# Changing a minibinder for an ANTAR domain-containing protein

The target is an ANTAR domain-containing protein from Mycobacteriaceae.

Target sequence: MPDKFTHRDAPPLLVGPFRFFFADESWEWSAEAAQIHGYPAAEMRPTTEQVMSHKHPEDHQKIAATLAEIRRTHGPINTRHRIVDVQGRTREVIVVGVQIRDDLGSVVGNQGFFVDVTPTGHPLKQVEDAQRLITEAVAGIAEQRGVIEQCKGILMFVYRIDAERAFDLLRWRSQVTNTKLRGLAEQYLAEFVALEYDEVLPTRSDCDQLLLTAHERVASRIAS

Starting binder: MSDSDRRALRRIFDSLRSILRRYKRRRRRRRSSSEGDFEIQQELARALARKVQKSSSNGSISPDALIILVIANFLMFFFDDDDDLDDLFDELLR

Here is the predicted structure of the unmutated complex.
């Protein structure tokens, strides 16, 4: 039995990473994620049925609606809900994360972490306010990423490189010049648009043909 | 949140920021597969939880503020832009 006269005033913070992949519906729970759900502290691969069985019944529809919206919008995960652990105890969890994308940018799953907030004893409103602040901050950062993506597109076109190499080029310039990446991308984009061209660009007709026909070359879709 | 709490949170953020940046550099150096990334995420989660737990035992910062710090650092780990971490901290401590 542990002696608790030193560090029991603040309950331990449990943070448990997880991943989920759509194609095979495989889950990966870290040891801490398993512990939050009442299992031994070891990595596990629960089934989807097992994961959903831990969601508090009163929260099932809320969780399903949230997951459907995240799947539709591809936005960050930021939820608070209850689970029931394997001992039948109710726990409050915050779940945060992002979708996993493959090299082509397709969403192939979700990754994130559970935070067990049950031991805090703090009012739920304060936790909701914290979640809102984080969601707003992440959305603000995500909004400003648009100019970086535009700049990457330009670099891909000019240098005939892929998106990862275009991002690495920007990151390299940002690091060696000690300039914030977003500011560098904004400046480069503005100056690039103002450049006068001395070289031959692809013809307007070639570019139009690509735009108007690219749908014909999209990998076979199942939606027919 | 009080000015005293805000100053204490900033000191904790500075400490957590250096931990996060070390793990992001490690992730980049490893050229990690999907499984390598998950191991690094687990190591980061443990390091952040230990740091937060030690800081709360000093008795000067609310558990909600510490939870906010942990969540913010994890979300920034998922973004591949090292520069946004400072902006996120500034927004959260506003």

Every structure and binding outcome here comes from computer prediction, and none has been measured.

1. The first mutant is D80I/D87A. The binder's loop residue D80 hydrogen-bonds through its backbone to target R171, while D87, in helix 4, forms salt bridges with target K180 and R182. Predicted binding is reduced. The binder repositions, I80 rests against target I141, and A87 makes no lasting contact. The new greasy contact probably fails to repay the lost polar ones.

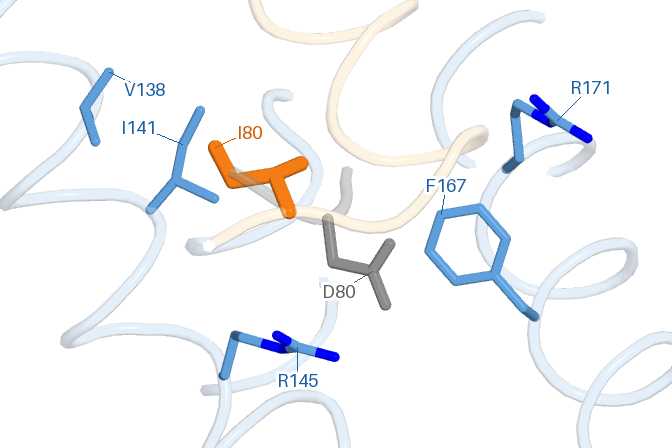
D80I near target I141, R145 and R171, with the old side chain gray, the new one orange and target residues blue. Here and below, any dashes link polar atoms that lie close in one sampled model; the text goes by what most predictions agree on, which may be fewer bonds.

2. The starting binder remains the parent for I71K/D80V. Besides replacing D80, this alters I71 in helix 3, which nestles among target I94, V96, F113 and I134. The pair is expected to hurt badly, and no reliable placement of the binder emerges. Burying a lysine's charge among hydrophobic side chains is a likely cause, though D80V may contribute.

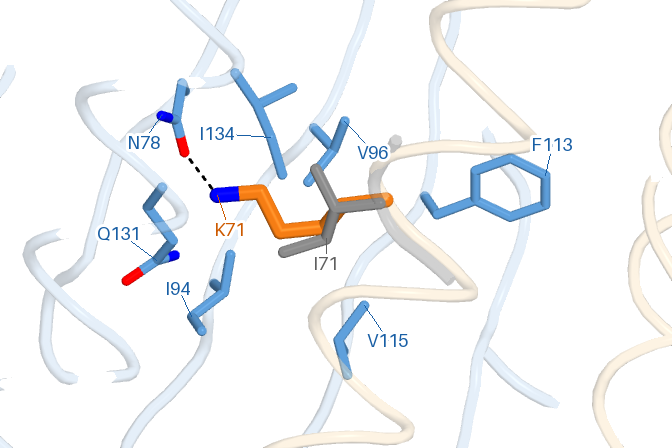
I71K with target I94, V96, F113 and I134.

3. Q42V/D80I combines the loop change with one in helix 2, where Q42 lies against target P17 and S30 and hydrogen-bonds to E43. Predicted binding is reduced. In a shifted complex, V42 keeps only P17 and I80 finds no consistent partner. Valine cannot replace glutamine's hydrogen bond, but the loss of D80 is also a suspect.

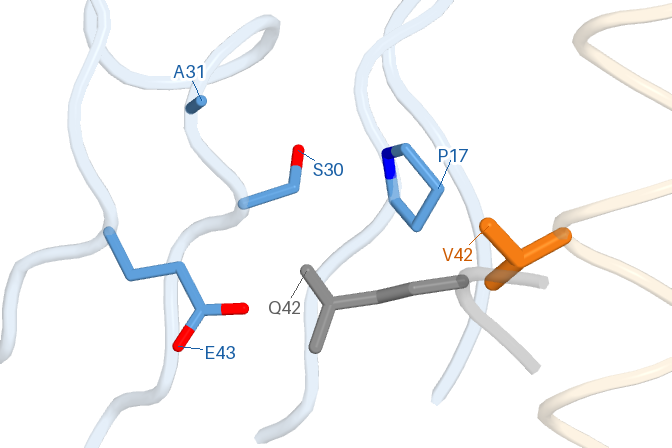
Q42V beside target P17, S30 and E43.

4. Next comes E35Q/F38Q/F78N. In helix 2, E35 sits near the similarly charged target E28, and F38 covers target P17, F18, R19, E28 and S30. The binder's loop residue F78 meets target V98, Q111 and G112. Predicted binding is sharply reduced, and the model cannot settle on a complex. Trading both aromatic rings for polar amides probably sacrifices more packing than any relief of repulsion could offset.

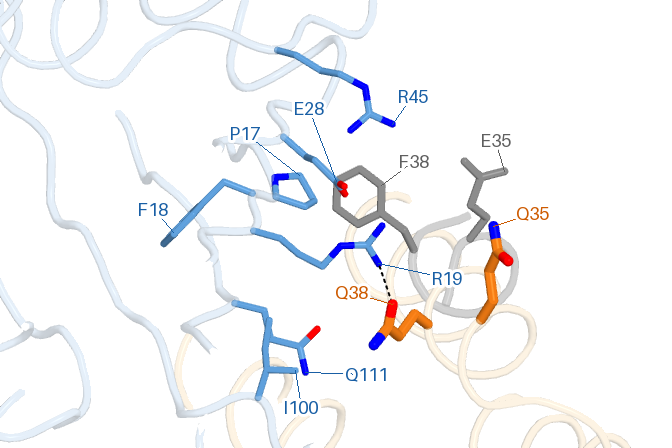
F38Q and E35Q near target P17, F18, R19 and E28.

5. In Q41H/S57R/L92F, the old Q41 in helix 2 hydrogen-bonds to target Q111, loop residue S57 has no regular partner, and L92 in helix 4 leans on target L133 and I134. Predicted binding is greatly improved, and this mutant becomes the parent. H41 lies against target P17 and F113, R57 stays unengaged, and F92 only grazes L133. The binder also resettles, with helix 3 finding different partners. Histidine's flat ring may suit the proline and phenylalanine surface, but the three changes cannot be credited separately.

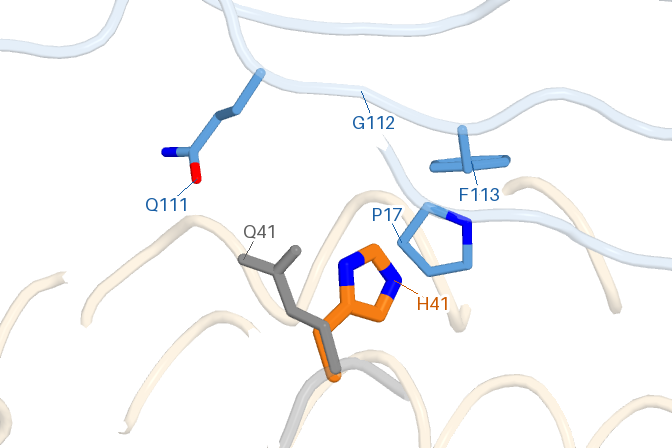
Q41H with target P17, Q111, G112 and F113.

6. I61A/L88A shortens two hydrophobic side chains. The new parent's loop residue I61 touches target L13 and makes a backbone hydrogen bond to H122, while L88 in helix 4 meets target I141. The changes are expected to hurt considerably. Neither alanine holds on to the target, and the binder's F77 loses some contacts too. A methyl group is probably too short to fill these spaces.

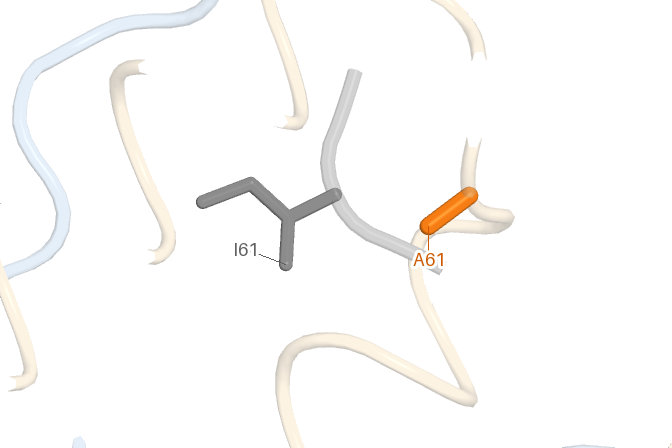
I61A, with the old binder overlaid on the new pose and no target residue near enough to draw.

7. E35Q/F38M/S62Y returns to helix 2. Here E35 forms a salt bridge with target R19 despite nearby E28, and F38 spans target P17, F18, R19 and E28. The binder's loop residue S62 brushes target H122. Predicted binding is heavily reduced, with no trustworthy binding arrangement. Flexible methionine may be a poor substitute for a broad ring, although the forfeited salt bridge or bulky Y62 could also be responsible.

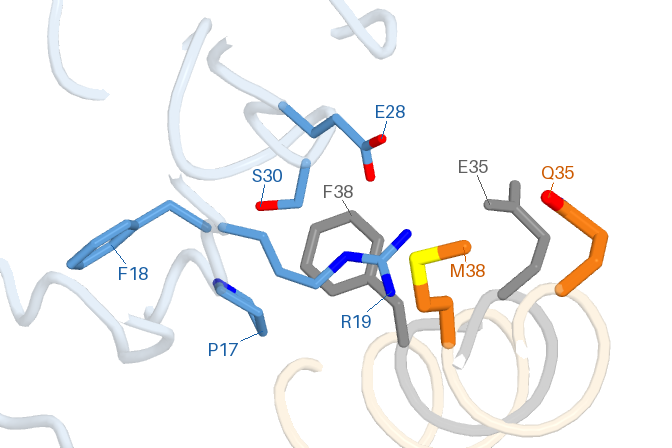
F38M and E35Q, overlaid on the earlier design's pose, near target P17, F18, R19, E28 and S30.

8. L69I/E91A changes L69 in helix 3, which contacts target L13 and V15, and E91 in helix 4, which pairs with target R182. Predicted binding is reduced. I69 keeps leucine's partners, while A91 merely touches target Q144. The missing salt bridge is the simplest explanation, though isoleucine's branching also tends to suit a helix less well.

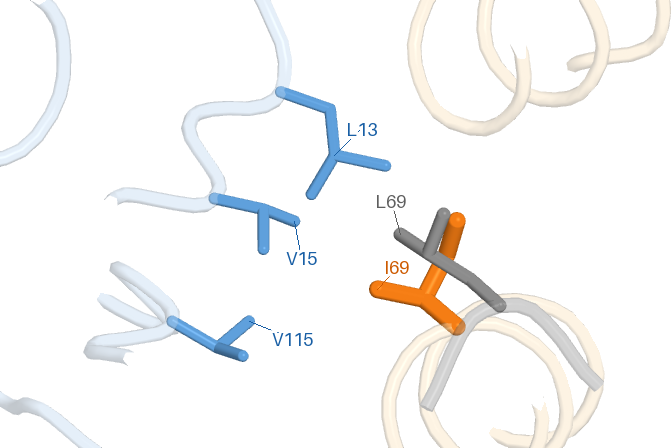
L69I alongside target L13, V15 and V115.

9. I61S/F77Y replaces the loop isoleucine by target L13 and H122, along with F77 in helix 3, which rests on target V98, Q111, G112 and F113. This combination is expected to hurt a great deal. The binder moves, S61 disengages, and Y77 retains only V98 and Q111. As with alanine, a small residue at 61 seems unable to anchor the loop, and tyrosine's hydroxyl may fit awkwardly at 77.

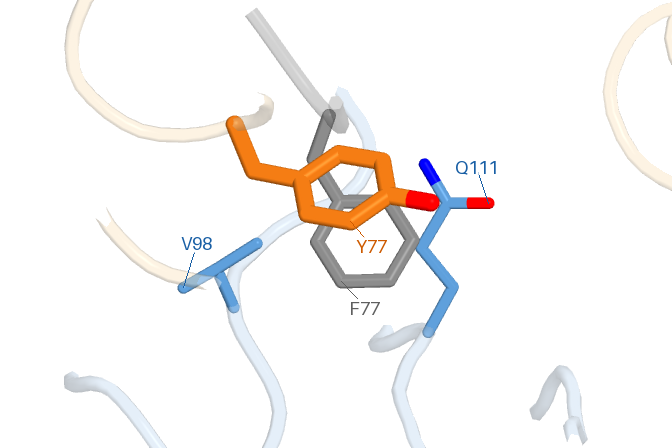
F77Y with target V98 and Q111, the old binder overlaid on the new pose.

10. F38W/Q53G/F77V alters both of those phenylalanines, F38 by target P17 and F77 by target V98. It also replaces Q53 in helix 2, which touches target P12 and L13 and hydrogen-bonds to the backbones of P11 and L13. Predicted binding is much reduced. In the displaced binder, W38 still covers target P17 through R19, but G53 scarcely reaches L13 and V77 keeps only V98. Shrinking these last two side chains probably does much of the damage.

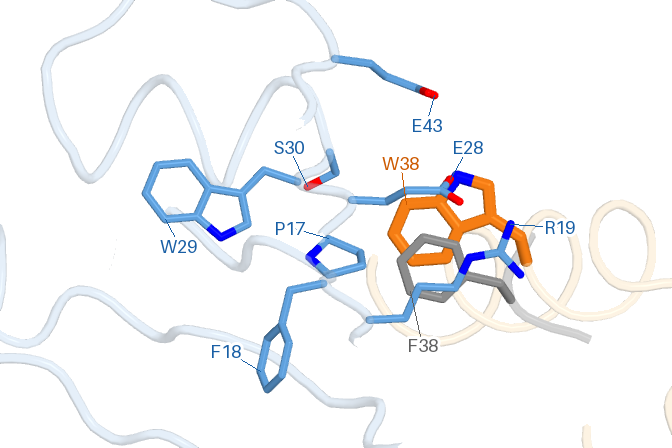
F38W near target P17, F18, R19 and S30, the old binder overlaid on the new pose.

11. D64E/I67V makes two conservative changes in helix 3. D64 has no persistent target partner, whereas I67 fits against target A130, L133 and I134. Predicted binding is improved, so this mutant takes over as the parent. E64 remains free, V67 keeps the same neighbours, and the binder's F74 additionally reaches target P76. These contacts do not clearly explain the gain. Glutamate's greater preference for helices or a snugger fit for valine might contribute.

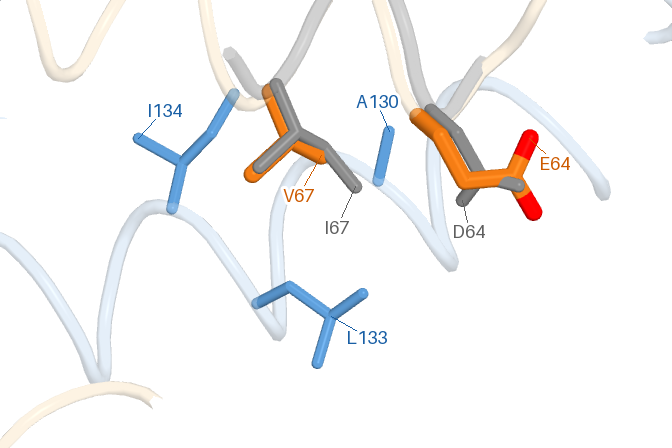
I67V and D64E, with target A130, L133 and I134.

12. In S34R/F74L, the parent's S34 in helix 2 hydrogen-bonds to target R19 through both backbone and side chain. F74, in helix 3, fills a hydrophobic patch made of target P76, V96, V98, F113, V138 and I141. The pair is expected to hurt. R34 keeps only the backbone bond, and L74 reaches just V96, F113 and I141. Leucine appears too small for the patch, and the lost serine bond may add to the cost.

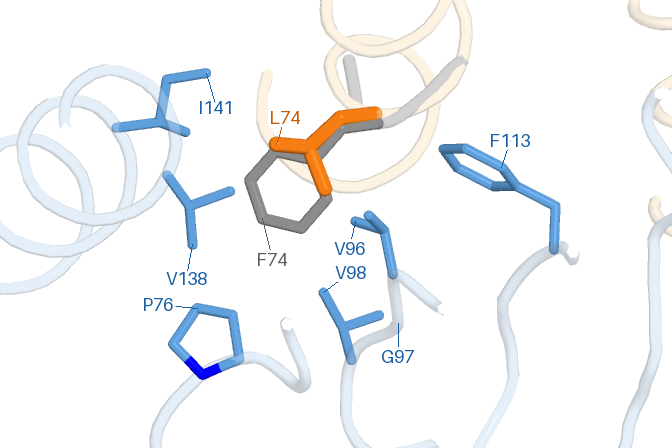
F74L among target P76, V96, V98, F113, V138 and I141.

13. S34R/A45G/P63R again replaces the serine bonded to target R19. It also changes A45 in helix 2, which touches target V15 and P17, and P63 in helix 3, which touches target H122 and Q126. Predicted binding is severely reduced. The binder shifts, and R34 pairs with target E28 but approaches the positive R19, which loses its bridge to binder E35. G45 hardly contacts V15, and R63 turns to target A10 and P11. Charge repulsion and a helix loosened by glycine are both plausible causes.

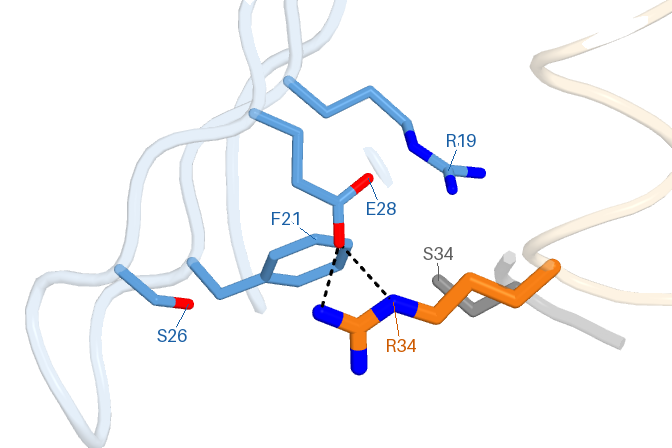
S34R near target R19, F21 and E28.

14. I19V/F38W/F74L involves I19 in helix 1, which makes no regular target contact, plus F38 over target P17 and F74 in its hydrophobic patch. Predicted binding is reduced. V19 stays out of the interface and W38 preserves all of phenylalanine's partners, while L74 again misses target P76, V98 and V138. That points toward the leucine, without proving tryptophan harmless.

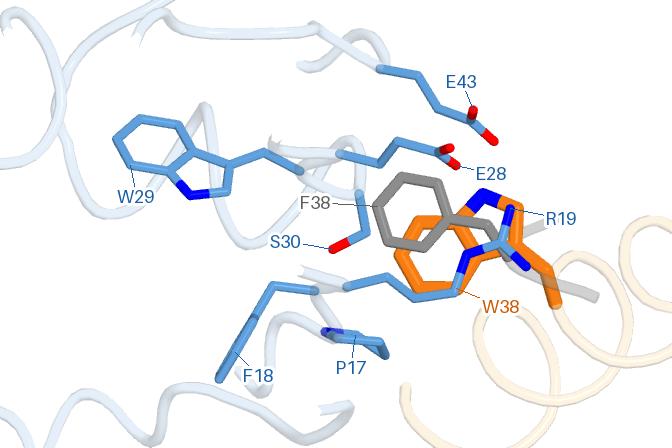
F38W against target P17, F18, R19, E28 and S30.

15. S60A/F74Y/D83E tries another residue in F74's patch. It also replaces the binder's loop residue S60, hydrogen-bonded to the backbone of target T120, and the unengaged D83 in helix 4. Predicted binding is essentially unchanged, and the parent is kept. Y74 holds all the former partners except target P76. A60 only skims T120, while E83 touches target L181 and forms a salt bridge with R182. An aromatic ring seems to preserve the fit at 74, though gains and losses may be cancelling.

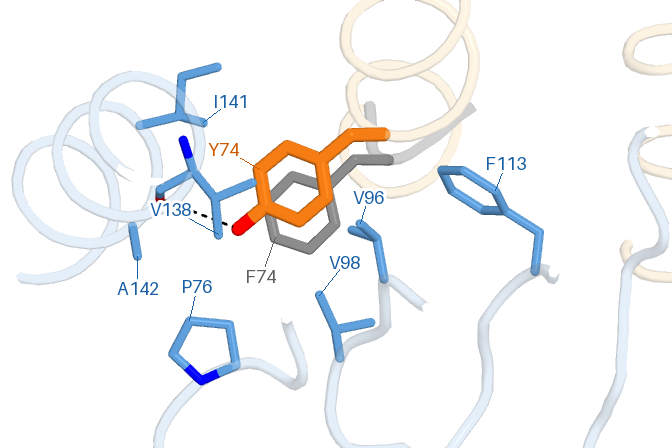
F74Y among target P76, V96, V98, F113, V138 and I141.

16. P63L/L69T/F78Y changes P63 by target H122 and Q126, L69 by target L13 and V15, and F78, which in this parent lies against target I141 and R145. The combination is expected to hurt. L63 adds target V127, and Y78 adds V98 and a backbone hydrogen bond to R145. However, T69 loses V15, and the binder's A49 and V52 come away from L13. Weaker packing around target L13 probably outweighs the additions.

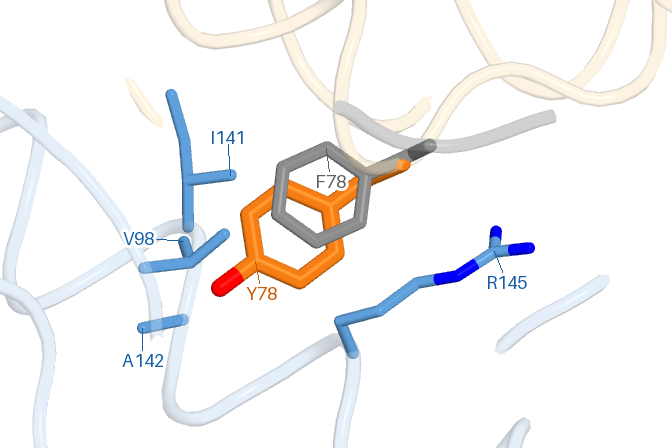
F78Y with target V98, I141 and R145.

17. F74L/D81Y/R94Q replaces F74 in its patch, loop residue D81 against target F167, and the binder's terminal R94, which sits near the likewise positive target R182. Predicted binding is strongly reduced. Y81 spreads over target R145, I148, F167 and L181, and Q94 makes no lasting contact. The binder changes position, leaving L74 with only target V96 and F113 and breaking Q53's bonds to target P11 and L13. Leucine again seems to underfill its site, and bulky Y81 may help pull the binder out of place.

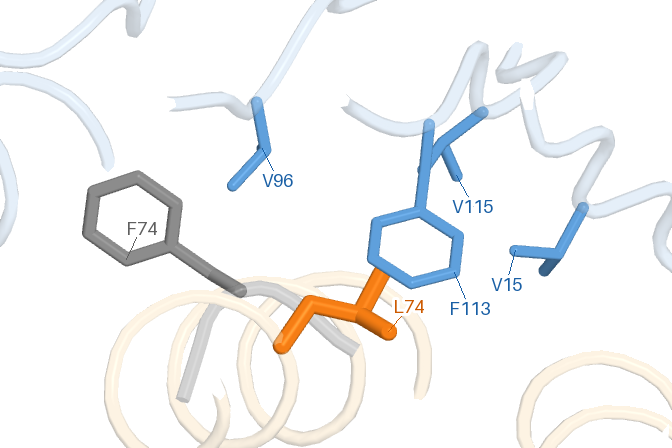
F74L near target V15, V96, F113 and V115, the old binder overlaid on the new pose.

The best design overall is mutant 11, which carries Q41H/S57R/D64E/I67V/L92F. Its predicted binding is greatly improved over the start, and its interface is modelled with confidence.

Final binder: MSDSDRRALRRIFDSLRSILRRYKRRRRRRRSSSEGDFEIHQELARALARKVQKSSRNGSISPEALVILVIANFLMFFFDDDDDLDDLFDEFLR

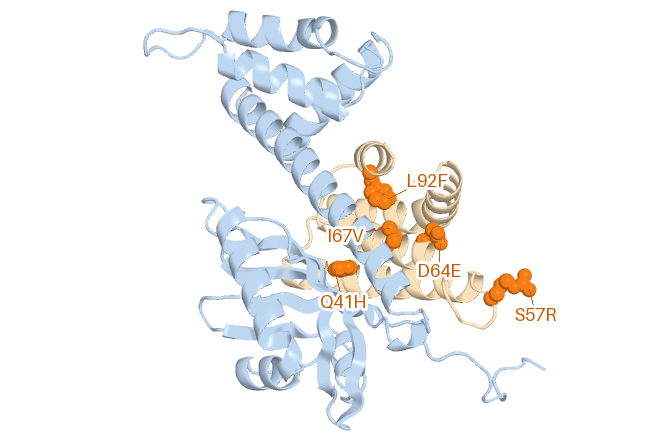
The final complex, with the target pale blue, the binder pale orange and side chains that differ from the start as orange spheres.

What does this target want? Every mutant combines changes, so lessons about single positions are inferences. The predictions favor aromatic residues on the target's strands: binder F38 over target P17 through R19, H41 against P17 and F113, F74 between the V96 strand and the V138 helix, and F77 by V98 and F113. Tyrosine appears tolerable at 74. They also favor aliphatic side chains, with binder I61 and L69 at target L13, V67 at L133 and I134, and L88 at I141.

Around this core, the predictions favor polar partners. Binder S34 and E35 engage target R19, Q42 bonds to E43, and Q53 holds the backbone at P11 and L13. Acidic binder residues, including D80, D87 and E91, meet target R145, K180 and R182.

They argue against shrinking the anchors at binder positions 61, 74, 77 and 88, removing the ring at 38, putting a charge at 71, or giving up the acidic side chains that face the target's basic patch.